Student: The target is the maize disease resistance protein BAK6: NTDGDILYKQRLAWEDPNNVLQSWDPTLANPCTWFHVTCNLNNSVIRVDLGKAGISGPLLPDLGALESLQYMELFGNSLNGSIPSTLGNLTDLISLDLWDNLLTGPIPTTLGSISTLRYLRLYENNLTGPIPPSFGNLTSLLELKLHRNSLSGSIPASLGNIKSLQFLKLNENMLTGTVPLEVLSLVVVGNLTELNIARNNLDGTVRSSGLRVTAVIQDMRIA

The starting minibinder is: MTDKEFDEKASKAFDKSVPESERLKAFQDAVEHVAEIMQTAKTEEEAEAAKSHYKMKIEDKLKN

Folding the sequences together gives this model.
């Protein structure tokens, strides 16, 4: 089974001191009885659930070949290296949770190709470079959480295309410039209920609004 | 803020002859006004009605 071979190769690249991957046995016909793996009726992997599993090591590009994958839940580990651009090939993906790891390098622009994404959570890593403007193509996205990284550059105006977006957390990065009018407009023309841009290098101020709409005030530059 | 004041702020925000910092401030004022109306609404129906009112005003400007 191709999906099982992919996941077993990934198991071999990881350190697993808690033996949470012990059931990942490549001699089985498919991975669908492996703990932390969920399959559809055709024995294709649709979920990998390894939150806070104590694993470390890289994400292999081969993970992008899990064609039916809907949920990649790998948060709270010691995953390192970069996010593979091949994850953009996961065209059924609904949720990508890589938060609270040691990931570095840029966010791949190819993630903007995953039109089915609802949840993209990459916060609490060491990611660098810009927020990809291609994320404006993620028109089903409900949550974009990139806070607590080293992201730089401006907030893309194209994020204003994501009318479905409810939560946009970009706080604690090195973002510059002003909040695009298109993004602010999502409070009115979209569904945005939380916008957090605190602790960046941004200009201007957006006031917190309380119960139904929350924006975080960014400080004016102090002379 | 009145609907007239909102219209003035929104118009200023999309007037390219105005400096960018002034346009951003005007738009932030307008969005904050809508957020405050939605925040003080007693029901979700009232909040949605207010949102729909201002959504129409802004959508036309975003298309240009």
């Amino acid at each position: 089974n191709t999906d099982g071979d992919i996941l077993y190769k990934q198991r071999l690249a990881w350190e697993d001191p808690n033996n949470v991957l012990q059931s990942w046995d490549p001699t089985l016909a498919n991975p669908c009885t492996w703990f932390h793996v969920t399959c559809n009726l055709n024995n294709s992997v649709i979920r990998v659930d390894l939150g806070k599993a104590g694993i470390s090591g890289p994400l292999l590009p081969d993970l992008g070949a899990l064609e039916s994958l809907q949920y990649m839940e790998l948060f709270g580990n010691s995953l390192n290296g970069s996010i593979p651009s091949t994850l953009g090939n996961l065209t059924d993906l609904i949720s990508l949770d890589l938060w609270d790891n040691l990931l570095t390098g840029p966010i791949p622009t190819t993630l903007g190709s995953i039109s089915t994404l609802r949840y993209l959570r990459l916060y609490e890593n060491n990611l660098t470079g810009p927020i990809p403007p291609s994320f404006g193509n993620l028109t089903s996205l409900l949550e974009l959480k990139l806070h607590r990284n080293s992201l730089s550059g401006s907030i893309p105006a194209s994020l204003g295309n994501i009318k479905s977006l409810q939560f946009l957390k970009l706080n604690e990065n090195m973002l510059t410039g002003t909040v695009p009018l298109e993004v602010l407009s999502l409070v009115v023309v979209g569904n945005l209920t939380e916008l957090n841009i605190a602790r960046n290098n941004l200009d201007g101020t957006v006031r917190s609004s309380g119960l139904r709409v929350t924006a975080v005030i960014q400080d004016m530059r102090i002379a | 803020m009145t609907d007239k004041e909102f219209d003035e702020k929104a118009s200023k925000a999309f007037d390219k002859s105005v400096p960018e910092s002034e346009r951003l401030k005007a738009f932030q004022d307008a969005v904050e006004h809508v957020a405050e109306i939605m925040q003080t609404a007693k029901t979700e129906e009232e909040a949605e009605a207010a949102k729909s009112h201002y959504k129409m005003k802004i959508e036309d400007k975003l298309k240009n």

Tutor: Every structure described here, and every gain, loss or unchanged result, is computed rather than measured.

Student: What does the first step, Lys55→Met/Ile58→Trp in the binder, do?

Tutor: It gives a predicted loss, so the starting design remains the template. Binder Lys55 lies against target Val189, and Ile58 against both Val188 and Val189. The variant has no reliable pose, so its contacts are unknown. Tryptophan may be too bulky beside these valines, though either replacement could be responsible.

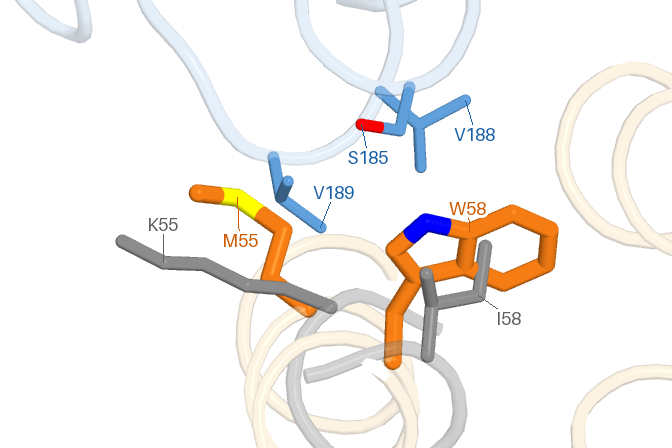
Ile58→Trp and Lys55→Met are shown near target Ser185, Val188 and Val189, with old side chains gray, new ones orange and target residues blue. Each close-up shows one of several predicted models, with close polar atoms joined by dashes; the text counts only contacts that most of the models share.

Student: What about Phe27→Leu/Ala35→Val?

Tutor: Predicted affinity is higher, and this becomes the template. Leu27 keeps the phenylalanine's contacts with target Leu181 and Leu184 but gives up Ser185. Position 35 only grazes the target, before and after. Binder Leu24 now reaches target Leu181, while binder Glu32 loses its salt bridge to target Arg207. A smaller aliphatic side chain may nest better among the target's leucines, but the two replacements cannot be separated.

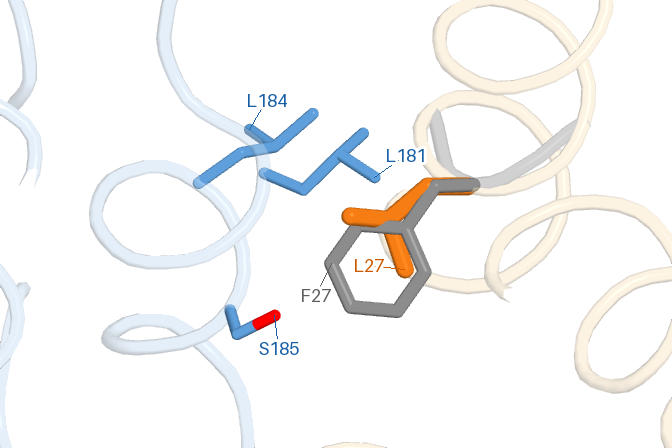
Phe27→Leu appears beside target Leu181, Leu184 and Ser185, with the old binder laid onto the new pose.

Student: And Lys25→Glu/Met38→Lys?

Tutor: Predicted affinity is about level, so the template stays. Neither original residue has a steady target contact. Glu25 forms a salt bridge with target Arg207 and binder Glu32 regains its own, while Lys38 just brushes target Val187. Binder Leu24 trades target Leu181 for Val206. Added charge pairs do not guarantee a predicted gain.

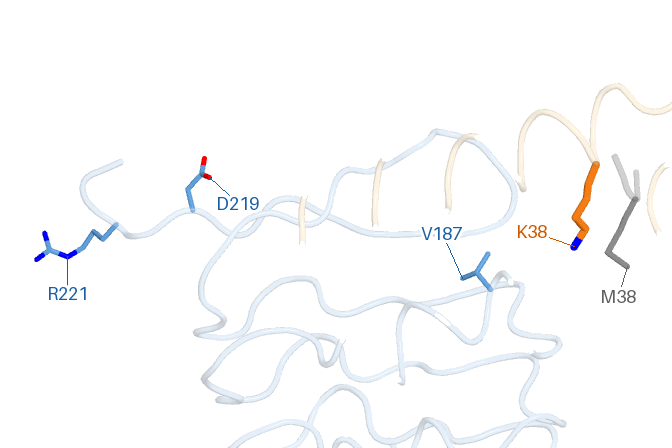
Met38→Lys is drawn with target Val187, Asp219 and Arg221.

Student: How does Glu20→His/Lys51→Ser fare?

Tutor: There is little predicted change, and neither is kept. His20 preserves the glutamate's hydrogen bond to target Thr178 and adds contact with Leu181. The short Ser51 loses both the lysine's packing against target Val188 and its hydrogen bond to the Gly190 backbone. These effects may cancel.

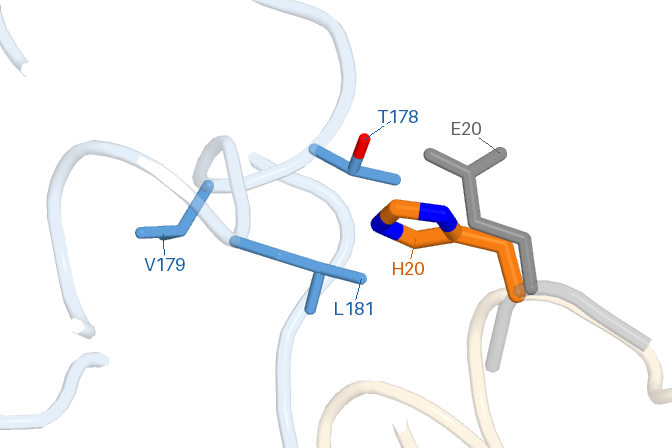
Glu20→His is shown with target Thr178, Val179 and Leu181.

Student: What comes of Gln39→Lys/Glu44→Lys?

Tutor: A predicted gain, and both are carried forward. Their own contacts do not explain it: Gln39 only skims target Met220, and neither lysine holds a steady contact here. Elsewhere on helix 2, binder Gln28 settles against target Val206 and Arg207, and Glu32 recovers its salt bridge to that arginine, so the effect may be indirect.

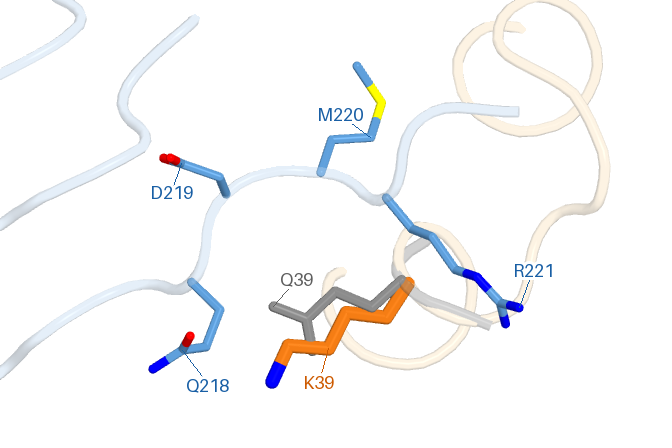
Gln39→Lys appears with target Gln218, Asp219, Met220 and Arg221.

Student: What does Ala10→Leu/Arg23→Gln/Lys25→Glu/His33→Phe do?

Tutor: It raises predicted affinity, and all four enter the template. Lys25 grazes the like-charged target Arg207, whereas Glu25 makes a salt bridge with it. Position 23 stays at the fringe of target Leu181, positions 10 and 33 have no lasting target contact, and binder Glu20 lets go of target Thr178. The charge reversal is a plausible contributor, but it also occurs in the neutral third step, so it cannot take the credit alone.

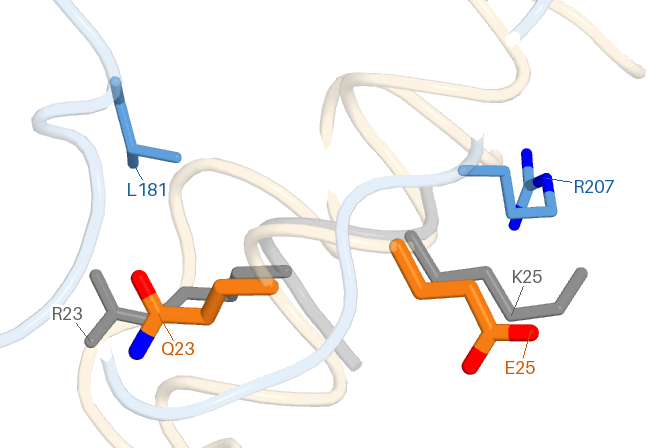
Lys25→Glu and Arg23→Gln are drawn with target Leu181 and Arg207.

Student: And Ser21→Asp/Gln23→Arg/Gln28→Leu/Phe33→His?

Tutor: Predicted affinity is lower, and the template stands. Gln28 hydrogen-bonds to the backbone of target Arg207. Leu28 rests against target Leu184, Thr205 and Arg207, but its side chain cannot make that bond. Asp21 picks up target Gly204, while contacts at 23 and 33 are unchanged. The missing bond could matter, but this step also undoes half of the previous one.

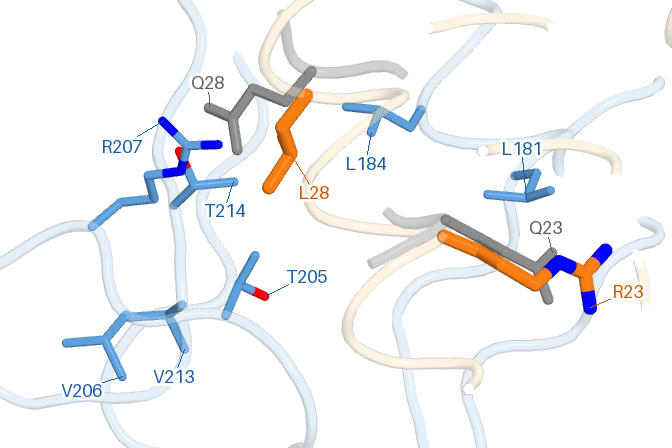
Gln28→Leu and Gln23→Arg are shown among target residues including Leu181, Leu184, Thr205 and Arg207.

Student: What happens with Val31→Asn/Ile58→Val?

Tutor: The prediction is essentially unchanged, and the pair is not adopted. Val31 touches target Val187 and Val188; Asn31 keeps Val187 and hydrogen-bonds to the Leu184 backbone, which may compensate for placing a polar group on a nonpolar surface. Val58 covers target Val188 and Val189 as isoleucine does. Binder Gln28 loses its backbone bond here too, suggesting that bond is not indispensable.

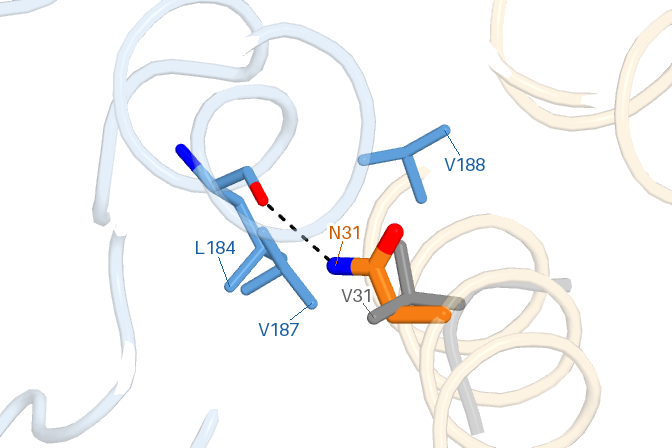
Val31→Asn appears beside target Leu184, Val187 and Val188.

Student: How about Val35→Ala/Lys39→Ser?

Tutor: That is a predicted loss, so neither is retained. In the current template, Lys39 lies along target Leu211, which the shorter serine hardly reaches. Alanine at 35, like valine, only brushes target Val187. Shortening both side chains probably thins the packing at this edge of the interface.

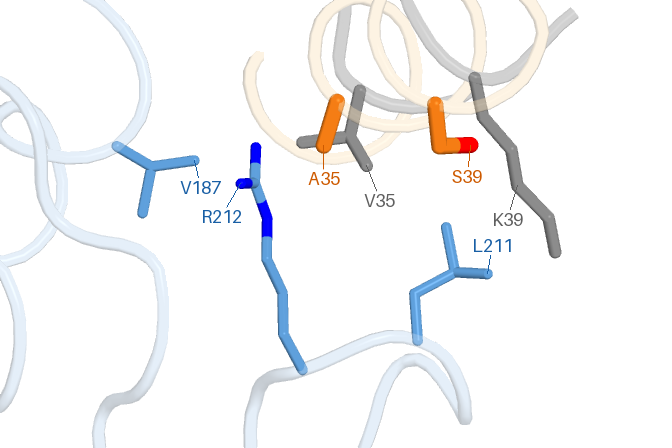
Val35→Ala and Lys39→Ser are drawn with target Val187, Leu211 and Arg212.

Student: What is the result of Gln23→Arg/Glu25→Lys/Asp29→Glu/Val34→Leu?

Tutor: Predicted affinity is much lower, leaving the template in place. There, binder Glu25 and Asp29 both pair with target Arg207, Val34 sits on target Val188, and Gln23 skims target Leu181. The variant cannot be placed with confidence. Lysine may repel the arginine, and longer side chains at 29 and 34 may fit poorly, but their shares are unknown.

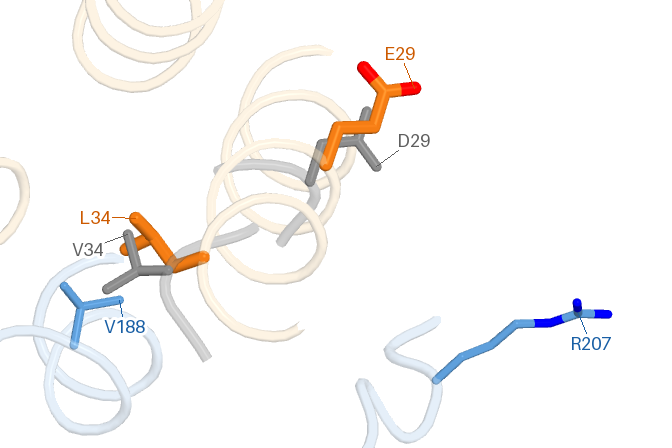
Val34→Leu and Asp29→Glu are shown with target Val188 and Arg207.

Student: And Leu24→Tyr/Val35→Trp?

Tutor: A large predicted loss, and the pair is dropped. In the template, Leu24 meets target Val206 and Val35 lightly touches target Val187. No dependable pose emerges for the variant. Two big aromatic rings on helix 2 might keep it from lying close to the target.

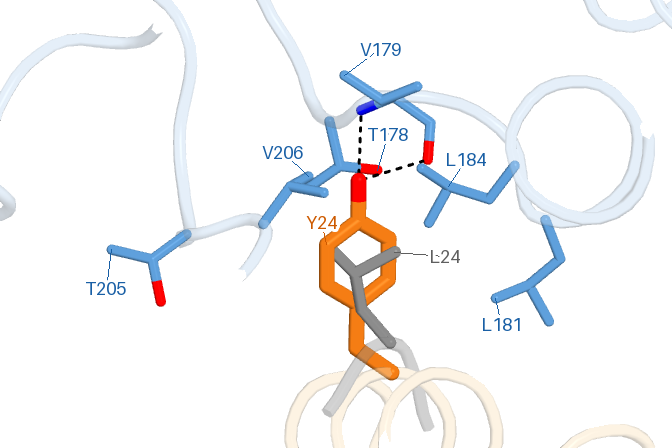
Leu24→Tyr appears among target residues including Thr178, Leu181, Leu184 and Val206.

Student: What does Phe14→Gln/Ile58→Trp give?

Tutor: Far lower predicted affinity, so the template is unchanged. Phe14, on helix 1, covers target Leu181, and the polar Gln14 loses that contact. Trp58 keeps the isoleucine's contacts with target Val188 and Val189 and adds Ser185, yet binder Val31 leaves target Val188 and binder Gln28 leaves target Arg207. Both uncovering the leucine and making room for tryptophan could be costly.

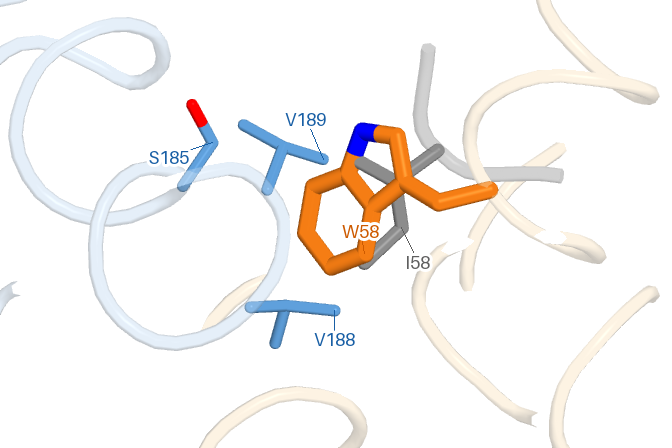
Ile58→Trp is drawn beside target Ser185, Val188 and Val189.

Student: What about Asp29→Gln/Val35→Phe/Ile58→Phe/Leu62→His?

Tutor: The predicted loss is large, and none is kept. In the template, Asp29 pairs with target Arg207, Val35 grazes target Val187, Ile58 covers target Val188 and Val189, and Leu62 meets target Glu182 and Val189. The new pose is too uncertain to read. Gln29 removes a charge, and aromatics at 35 and 58 again accompany a loss, which hints at crowding.

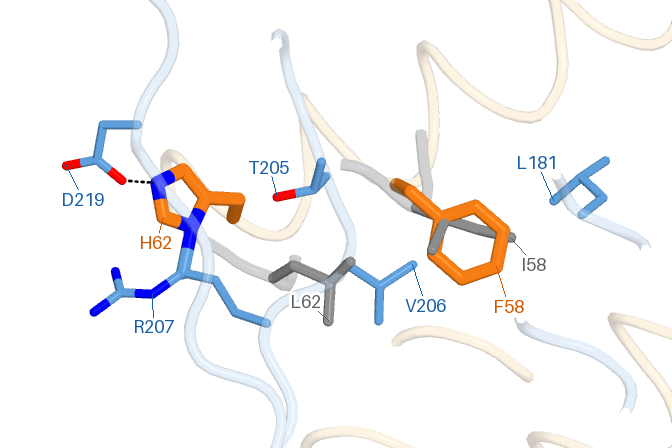
Leu62→His and Ile58→Phe are shown with target residues including Leu181, Val206 and Arg207, with the old binder laid onto the new pose.

Student: How does Phe14→Glu/Leu24→Ser do?

Tutor: Predicted affinity falls sharply, and the template holds. Phe14 and Leu24 provide nonpolar contact with target Leu181 and Val206, respectively. The variant has no trustworthy pose, but a charged glutamate and a small polar serine are presumably poor partners for those hydrophobic residues.

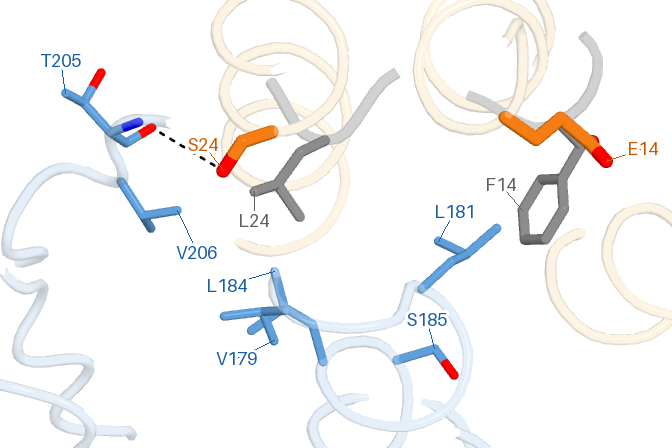
Leu24→Ser and Phe14→Glu appear among target residues including Leu181, Leu184 and Val206.

Student: Which design is best overall?

Tutor: The template from the sixth step: MTDKEFDEKLSKAFDKSVPESEQLEALQDAVEFVVEIMKTAKTKEEAEAAKSHYKMKIEDKLKN

It carries Ala10→Leu/Arg23→Gln/Lys25→Glu/Phe27→Leu/His33→Phe/Ala35→Val/Gln39→Lys/Glu44→Lys. Its predicted affinity is far higher than the starting design's, and its modelled interface is moderately confident.

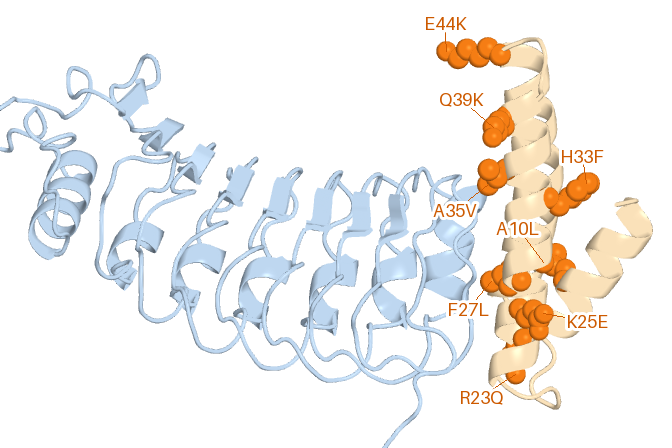
The whole final complex is shown with the target pale blue, the binder pale orange and side chains that differ from the start as orange spheres.

Student: So what does this target want from a binder?

Tutor: The predictions favor nonpolar cover for the target's hydrophobic helix. Binder Phe14 and Leu27 meet its Leu181 end, Val31 and Val34 its Val188, and Ile58 and Leu62 its Val189, helped by the long side chains of Lys55 and Glu59. Binder Lys51 hydrogen-bonds to the target backbone just beyond.

At the neighboring target loop, they favor acidic side chains at binder positions 25, 29 and 32 around Arg207, with Gln28 bonding to its backbone. Binder Leu24 and Lys39 add packing against target Val206 and Leu211.

They disfavor polar residues at 14, serine or tyrosine at 24, aromatics at 35 or 58, and removing acids near Arg207. Since every step combines replacements, these are inferred trends. Overall, the predictions favor mostly medium-sized hydrophobic side chains beside an acidic patch facing the arginine.